# Editing an antibody Fv against ribosomal protein uS17

The target is small ribosomal subunit protein uS17 from the Parcubacteria group.

Target sequence: MKNTKESQSTTVKSTAKKRQFTGVVESVSESKTIRVRVKTQKMHKKYRKQYTESTKYAVHDEKEQAIIGNTVVFEECRPLSKSKRWRLISVIS

Starting Fv: VH: EVQLVQSGAEVKKPGSSVKVSCKASGGSIRNAEISWVRQAPGQGLEWMGAIRLEIDKTNYAQKFQGRVTITADESTSTAYMELSSLRSEDTAVYYCARREPFIPGPEYWGQGTLVTVSS VL: NFMLTQPHSVSESPGKTVTISCTRSSGSIASQPVQWYQQRPGSAPTTVIYENDKRASGVPDRFSGSIDSSSNSASLTISGLKTEDEADYYCQSVDKKTYEAIFGGGTKLTVL

Predicted complex (target, then binder):
């Protein structure tokens, strides 16, 4: 590849934006791995009422910066292990 | 807009306890973090502890461990701070503050509750 | 716990710029985010800066926050000073080891 390259209009680019999430750290028990809960507000189509859905993610914390209760931003990355495809970007509160 | 309304001023005798309430508007406190901070006259801000009801977790400053109890009642959207074995040095304005852990943003503060400990 | 050291007081004329420092005694200032609170006489504190450099809603853009790893400090900068900015200012961060919130000692800003 072009690796070079990708043409195409906007195109297959190494610049594709990575998915990012904001959540709250629930666990720091594993070395360099934190467990982060993300809550997403959704609309129930039939009742037109909002509800909250939550998902947990295993997130790589290379510097072991985060603690339980921190609000963090993490993003998708190349797999670091079989189950870890997310890395910590920042601790925001 | 988040609003925190605290209970009124209290005068207490040494050795007694005080329980200050902090009622939140704008929805459930289940996902919030409620902190308690006090300020003695002419002094700075001093963190006492915090509660996160959803995960049933309370943290206390070591200075207050054993004397402070922070609780919350989800059904009334009200947090409480109880300080026991009061001394004159506990005379201060007690504030609650609310952070939304799942939503980036600032903390919002209550109006404060003056607790005076005197004989 | 670490300490956050602020100057006891600072003063400056209306229209000028002031910077209030907040130096962390041990561990990195970057390890946990820094908040700044404004407290006018007789009032409850209000948040002016959170997440190191984000302004709270309603805070004028002449307020800014930053951190500097080389001096291990945070700064609150207020440009275009107005007499209404006269207040006490506190920085705050979290001690990762104890989970405690740590406040600086506070800085009285006088606008002359």
């Amino acid at each position: 590849m072009k690796n070079t390259k990708e043409s195409q209009s906007t195109t297959v680019k190494s610049t594709a934006k990575k998915r990012q999430f904001t959540g709250v750290v629930e666990s720091v028990s594993e070395s360099k791995t934190i467990r982060v809960r993300v809550k997403t507000q959704k609309m129930h189509k039939k009742y037109r009422k909002q509800y909250t859905e939550s998902t947990k993610y295993a997130v790589h914390d290379e510097k072991e910066q985060a603690i339980i209760g921190n609000t963090v931003v993490f993003e998708e990355c190349r797999p670091l292990s079989k189950s870890k495809r997310w890395r910590l970007i920042s601790v925001i509160s | 807009e988040v609003q925190l309304v605290q209970s009124g001023a209290e005068v207490k005798k040494p050795g007694s306890s005080v329980k200050v309430s902090c009622k939140a508007s704008g929805g459930s406190i289940r996902n919030a973090e409620i902190s308690w901070v006090r300020q003695a006259p002419g002094q700075g801000l001093e963190w006492m502890g915090a509660i996160r009801l959803e995960i049933d977790k309370t943290n206390y400053a070591q200075k207050f461990q054993g004397r402070v109890t922070i609780t919350a009642d989800e059904s009334t959207s009200t947090a409480y701070m109880e300080l026991s074995s009061l001394r004159s040095e506990d005379t201060a304005v007690y504030y609650c503050a609310r952070r939304e852990p799942f939503i980036p943003g600032p903390e919002y503060w209550g109006q404060g509750t003056l607790v005076t400990v005197s004989s | 716990n670490f300490m956050l050291t602020q100057p006891h007081s600072v003063s400056e004329s209306p229209g000028k710029t002031v910077t209030i420092s907040c130096t962390r005694s041990s561990g990195s200032i970057a390890s946990q985010p820094v908040q700044w609170y404004q407290q006018r006489p007789g009032s409850a504190p209000t948040t002016v800066i959170y997440e190191n450099d984000k302004r709270a809603s309603g805070v004028p853009d002449r307020f800014s926050g930053s951190i500097d790893s080389s001096s291990n400090s945070a700064s609150l900068t207020i440009s275009g000073l107005k007499t209404e900015d006269e207040a006490d200012y506190y920085c705050q961060s979290v001690d990762k080891k104890t989970y405690e919130a740590i406040f600086g000692g506070g800085t009285k800003l006088t606008v002359l």

All structures and binding outcomes here are computed predictions, not laboratory measurements.

## CDR-L1 and the surrounding loops

What happens when the antibody's light chain (LC; each chain is numbered sequentially) takes p.Pro33Val and p.Lys96Ser together? LC Pro33 rests against target Val91, Ile92 and Ser93, while LC Lys96, in CDR-L3, touches target Gln65 and Ile67 and hydrogen-bonds to the Glu64 backbone. The candidate ranks worse than the starting design, which remains the incumbent. It has no reliable modelled pose, and neither edit can be blamed alone.

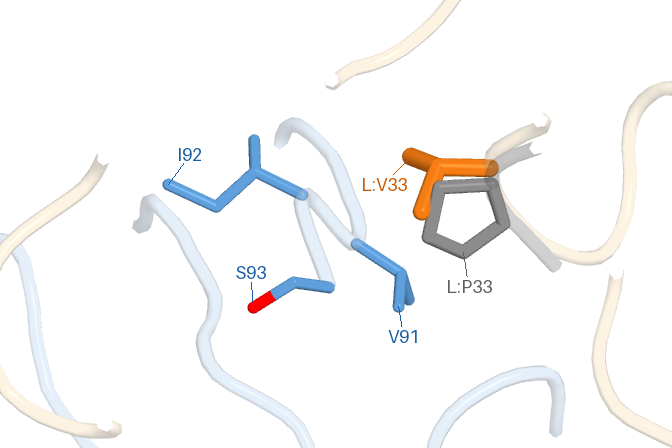
LC p.Pro33Val beside target Val91, Ile92 and Ser93, with the old side chain gray, the new one orange and target residues blue. Dashes in these pictures mark polar contacts in a single prediction; a bond that most other predictions lack is treated as absent in the text.

How does heavy chain (HC) p.Arg52Ile fare alongside LC p.Ser31Thr? HC Arg52, in CDR-H2, only grazes target Val24 and Gly69, and LC Ser31 hydrogen-bonds through its backbone to target Gln65. Predicted affinity is higher, and both edits carry forward. LC Thr31 keeps the bond and HC Ile52 brushes Gly69. Nearby, HC Asn31 and Glu54 now lean on target Lys39, and HC Ile55 on target Glu26. Removing a bulky cation may let CDR-H2 settle, though either edit could be responsible.

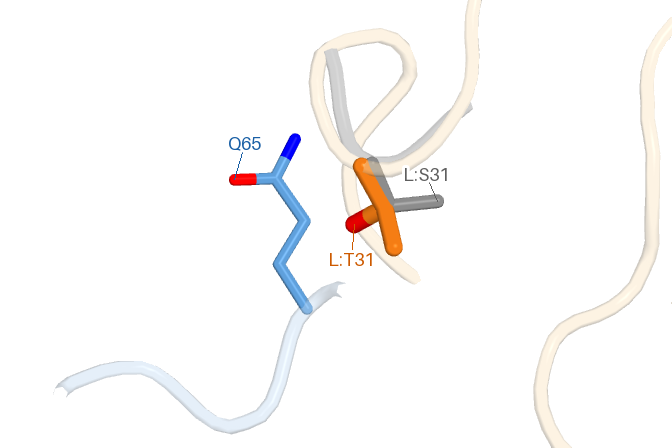
LC p.Ser31Thr beside target Gln65.

What does a shorter amide, LC p.Gln32Asn, do? LC Gln32 hydrogen-bonds to target Asn70 and the Gln65 backbone. This candidate is a far poorer predicted binder than the incumbent and cannot be placed with confidence. Asparagine probably lacks the reach for those partners.

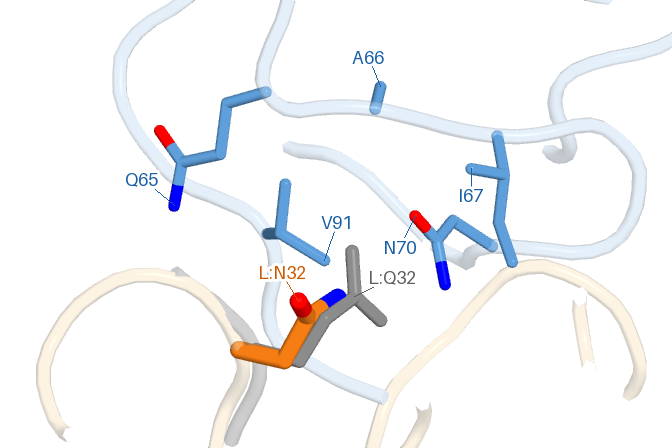
LC p.Gln32Asn laid onto the incumbent's pose, near target Gln65 and Asn70.

## CDR-H2 and the target's C-terminal strand

What comes of HC p.Glu54Thr? HC Glu54 lies against target Lys39 and forms a salt bridge with it. Predicted affinity is much lower, so the incumbent stays. No dependable pose emerges, but a short, neutral threonine cannot form a salt bridge, a likely cause of the drop.

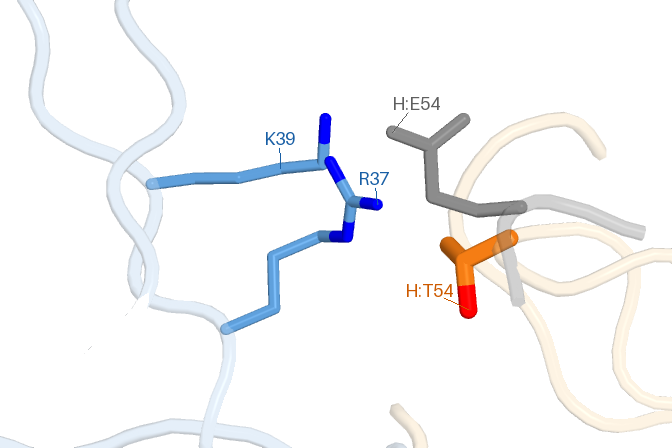
HC p.Glu54Thr laid onto the incumbent's pose, near target Arg37 and Lys39.

How does LC p.Glu51Leu suit CDR-L2, where the glutamate sits against target Ile92? The candidate underperforms in silico and is set aside. Leucine still meets Ile92, while HC Lys57 loses contact with target Gly69. Pairing hydrophobic side chains looks reasonable, and the local contacts do not explain the result.

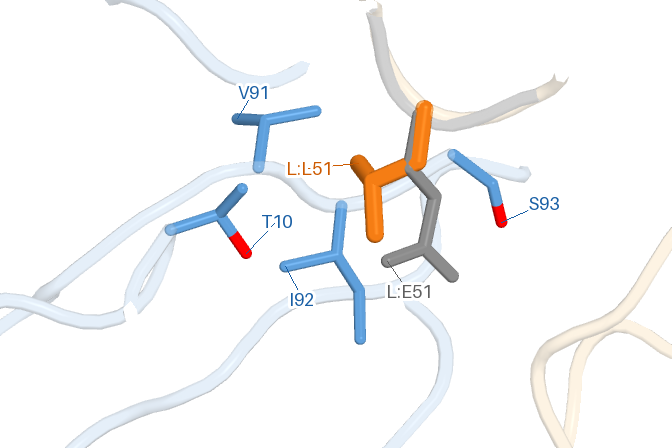
LC p.Glu51Leu near target Val91, Ile92 and Ser93, with the incumbent laid onto the new pose.

What about LC p.Pro33Leu on its own? The proline lies along target Val91, Ile92 and Ser93, at the end of the chain. The candidate ranks far worse, and proline stays. Without a trustworthy pose the reason is tentative, but the compact ring may both fit this strand and hold CDR-L1 in shape.

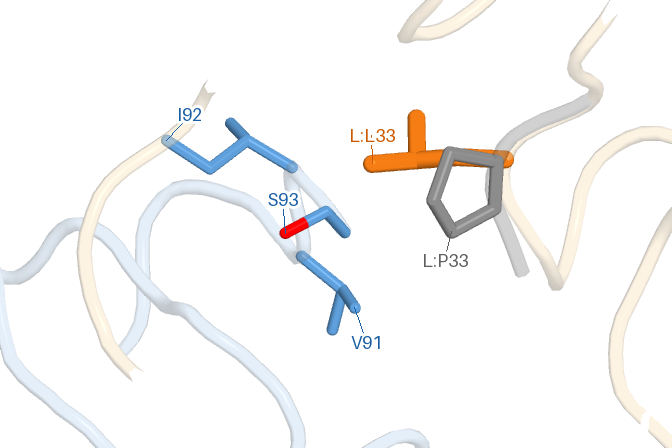
LC p.Pro33Leu laid onto the incumbent's pose, near target Val91, Ile92 and Ser93.

What follows from the charge reversal HC p.Lys57Glu? HC Lys57 rests on target Ile68 and Gly69. The edit is predicted to be very harmful and is dropped. The binding mode is uncertain, but glutamate offers less hydrocarbon for packing and adds a negative charge to a loop that already has acidic residues, either of which could matter.

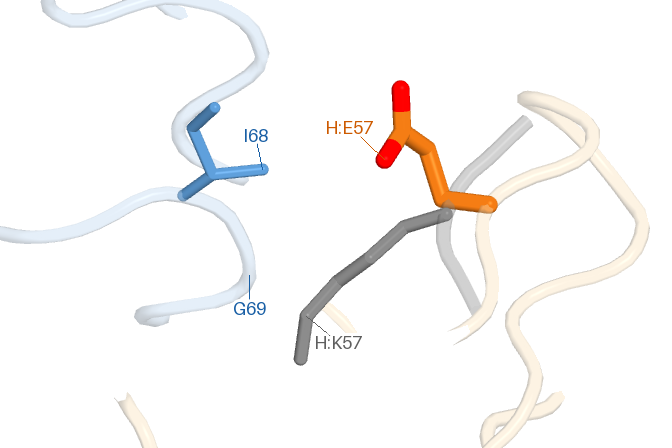
HC p.Lys57Glu laid onto the incumbent's pose, near target Ile68 and Gly69.

## The CDR3 loops

What if LC p.Tyr99Ala removes an aromatic ring from CDR-L3? The tyrosine covers target Ile67 and Ile68. The candidate outperforms the incumbent in silico and replaces it. Alanine only skims Ile67, and HC Lys57 no longer rests on target Gly69. Lost contacts do not explain a gain, though the ring may have crowded this edge of the interface.

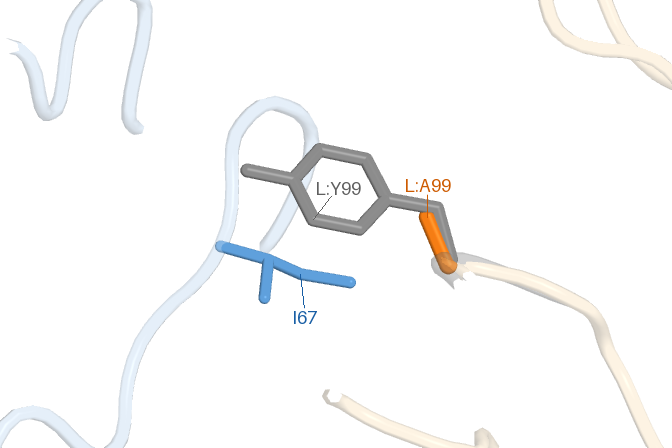
LC p.Tyr99Ala near target Ile67, with the previous design laid onto the new pose.

How does CDR-H3 respond to HC p.Arg99Ser? HC Arg99 hydrogen-bonds to target Thr71, Ser93 and the Gly69 backbone, and also presses against Ser93. Predicted affinity is far lower, so arginine is retained. The candidate has no convincing pose, and serine is presumably too short to span the network that arginine ties together.

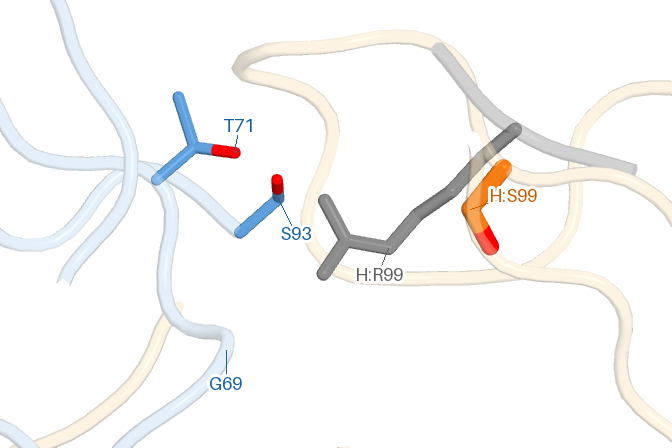
HC p.Arg99Ser laid onto the incumbent's pose, near target Gly69, Thr71 and Ser93.

What changes when HC p.Phe102Leu trades an aromatic side chain for an aliphatic one? HC Phe102 lies across target Val24, Arg37 and Lys39. The result is a much poorer predicted binder, and the incumbent stands. Leucine touches target Gly23, Val24 and Lys39 but misses Arg37. HC Ile55 gains contact with Val24, while HC Asn31 and Pro104 lose their packing against target Lys39 and Thr22, respectively. A broad, flat ring probably fits the long stems of arginine and lysine better.

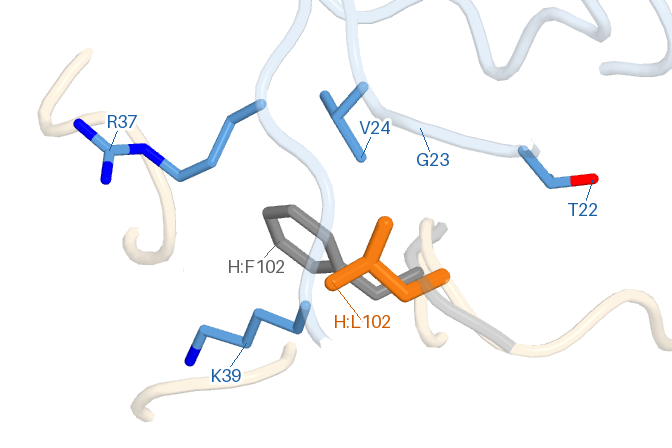
HC p.Phe102Leu among target Thr22, Gly23, Val24, Arg37 and Lys39.

Where does HC p.Pro104Thr land? HC Pro104 nestles against target Thr22 and Ile92. The candidate ranks far worse and is discarded. Its placement is unresolved, but threonine may give up both the ring's snug fit and its restraint on the loop.

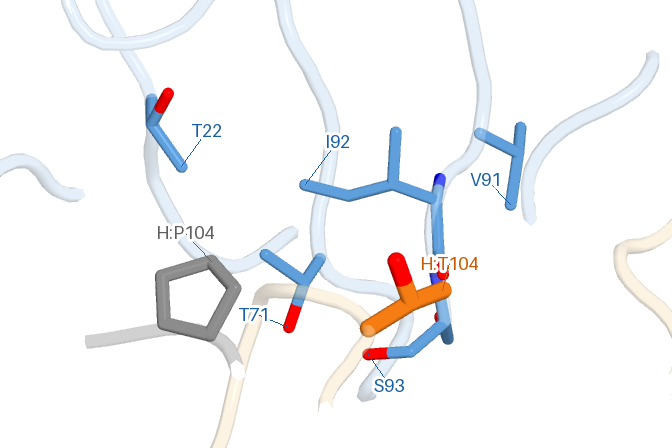
HC p.Pro104Thr laid onto the incumbent's pose, near target Thr22 and Ile92.

And what of HC p.Pro101Leu in the same loop? HC Pro101 touches target Val24, and its backbone hydrogen-bonds to target Thr71. The edit is predicted to be helpful and joins the incumbent. Leucine preserves these interactions. Elsewhere, HC Ile52 settles onto target Gly69, HC Asn31 swaps packing for a hydrogen bond with target Lys39, and HC Pro104 leaves target Thr22. Releasing proline's backbone constraint may let the loops seat more comfortably.

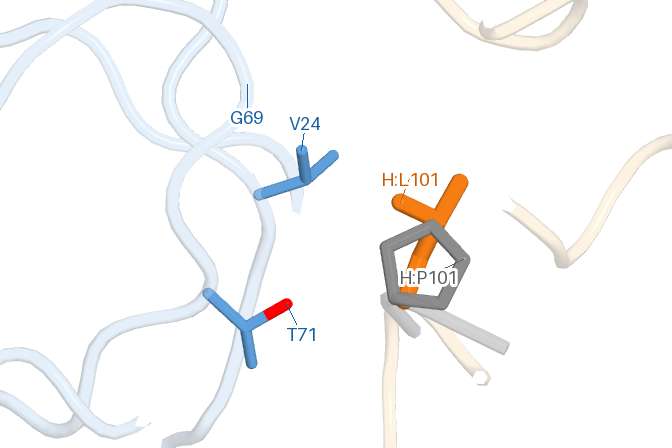
HC p.Pro101Leu beside target Val24, Gly69 and Thr71.

Does a charge matter here, as in HC p.Leu101Lys? The leucine contacts target Val24 and makes the backbone bond to Thr71. The candidate ranks about the same, so leucine stays. Lysine keeps that bond and trades the Val24 contact for hydrogen bonds to target Ser93 and the Gly69 backbone. HC Asn31 regains packing against target Lys39, but HC Arg99 loses its bond to Gly69, and HC Glu54 loses the packing and salt bridge it has with target Arg37 in the incumbent. The gains and losses plausibly cancel.

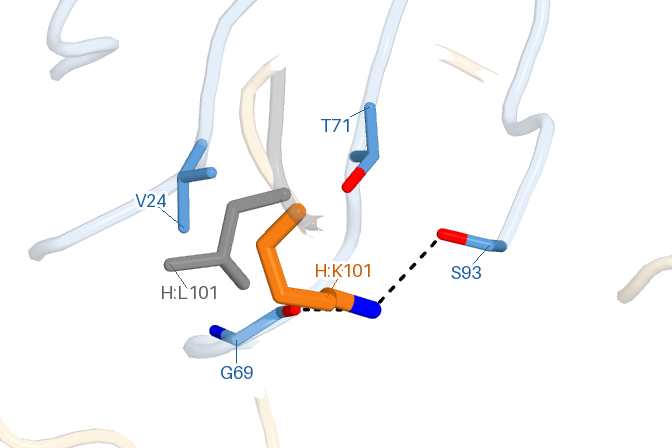
HC p.Leu101Lys beside target Val24, Gly69, Thr71 and Ser93.

## The target's Gln65 loop and basic patch

How do LC p.Gln32Lys and LC p.Pro33Asn perform together? LC Gln32 bonds to target Asn70 and the Gln65 backbone, and LC Pro33 lies along target Val91 to Ser93. The pair underperforms in silico and is not kept. Lysine is long enough to retain glutamine's bonds, while asparagine replaces proline's packing with a hydrogen bond to the Ile92 backbone. LC Ala30 and Thr31 lose their backbone bonds to Gln65, suggesting a shift in CDR-L1 that either edit could cause.

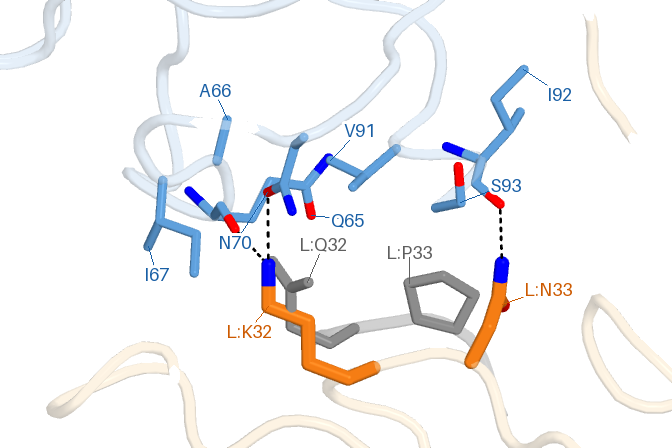
LC p.Gln32Lys and p.Pro33Asn near target Gln65, Asn70 and Val91 to Ser93.

What is the effect of HC p.Glu54Arg? In the incumbent, HC Glu54 rests against target Arg37 and Lys39 and forms salt bridges with them. Predicted affinity is lower, and glutamate remains. Arginine finds a salt bridge with target Glu26 but brings positive charge close to Arg37 and Lys39. HC Asn31 loses its bond to Lys39, and HC Ile52 and Lys57 lose their packing against target Gly69 and Ile68, respectively. Repulsion likely outweighs the new pairing.

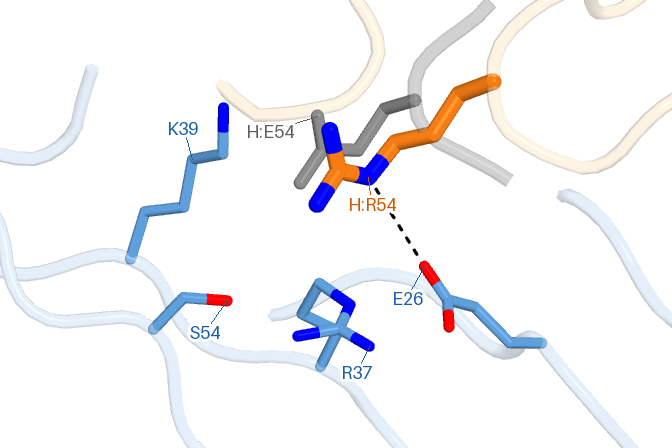
HC p.Glu54Arg among target Glu26, Arg37, Lys39 and Ser54.

## The whole interface

The best design overall carries HC p.Arg52Ile and p.Pro101Leu with LC p.Ser31Thr and p.Tyr99Ala. It ranks far better than the start, and its interface is predicted with confidence.

Final Fv: VH: EVQLVQSGAEVKKPGSSVKVSCKASGGSIRNAEISWVRQAPGQGLEWMGAIILEIDKTNYAQKFQGRVTITADESTSTAYMELSSLRSEDTAVYYCARRELFIPGPEYWGQGTLVTVSS VL: NFMLTQPHSVSESPGKTVTISCTRSSGSIATQPVQWYQQRPGSAPTTVIYENDKRASGVPDRFSGSIDSSSNSASLTISGLKTEDEADYYCQSVDKKTAEAIFGGGTKLTVL

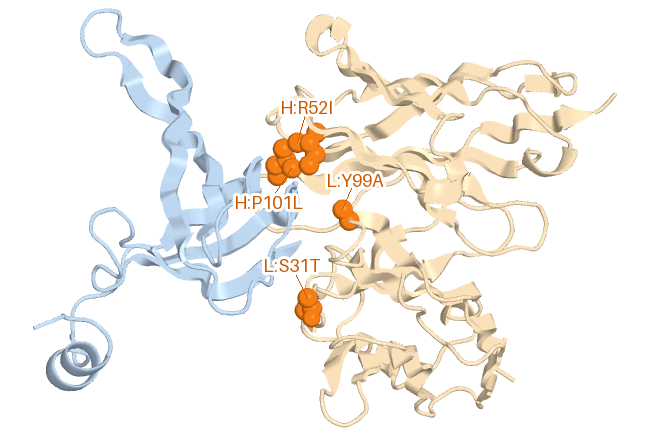
The final complex, with the target pale blue, the binder pale orange and side chains that differ from the start as orange spheres.

Across the target's strands, the predictions favor a CDR-H3 with a long hydrogen-bond donor at HC Arg99, an aromatic ring at HC Phe102 and a compact ring at HC Pro104. HC position 101 is more permissive, with leucine ahead of proline and lysine about level with leucine. In CDR-H2, they favor acidic HC Glu54 facing target Arg37 and Lys39, and HC Lys57 against target Ile68.

On the light chain, they favor the reach of Gln32 toward target Gln65 and Asn70, Pro33 and Glu51 against the target's C-terminal strand, and alanine over tyrosine at position 99. HC Ile52 and LC Thr31 are supported only as a pair. The predictions argue against shortening the polar side chains that reach the target, reversing the charges at HC positions 54 and 57, and replacing the rings of HC Phe102, HC Pro104 or LC Pro33.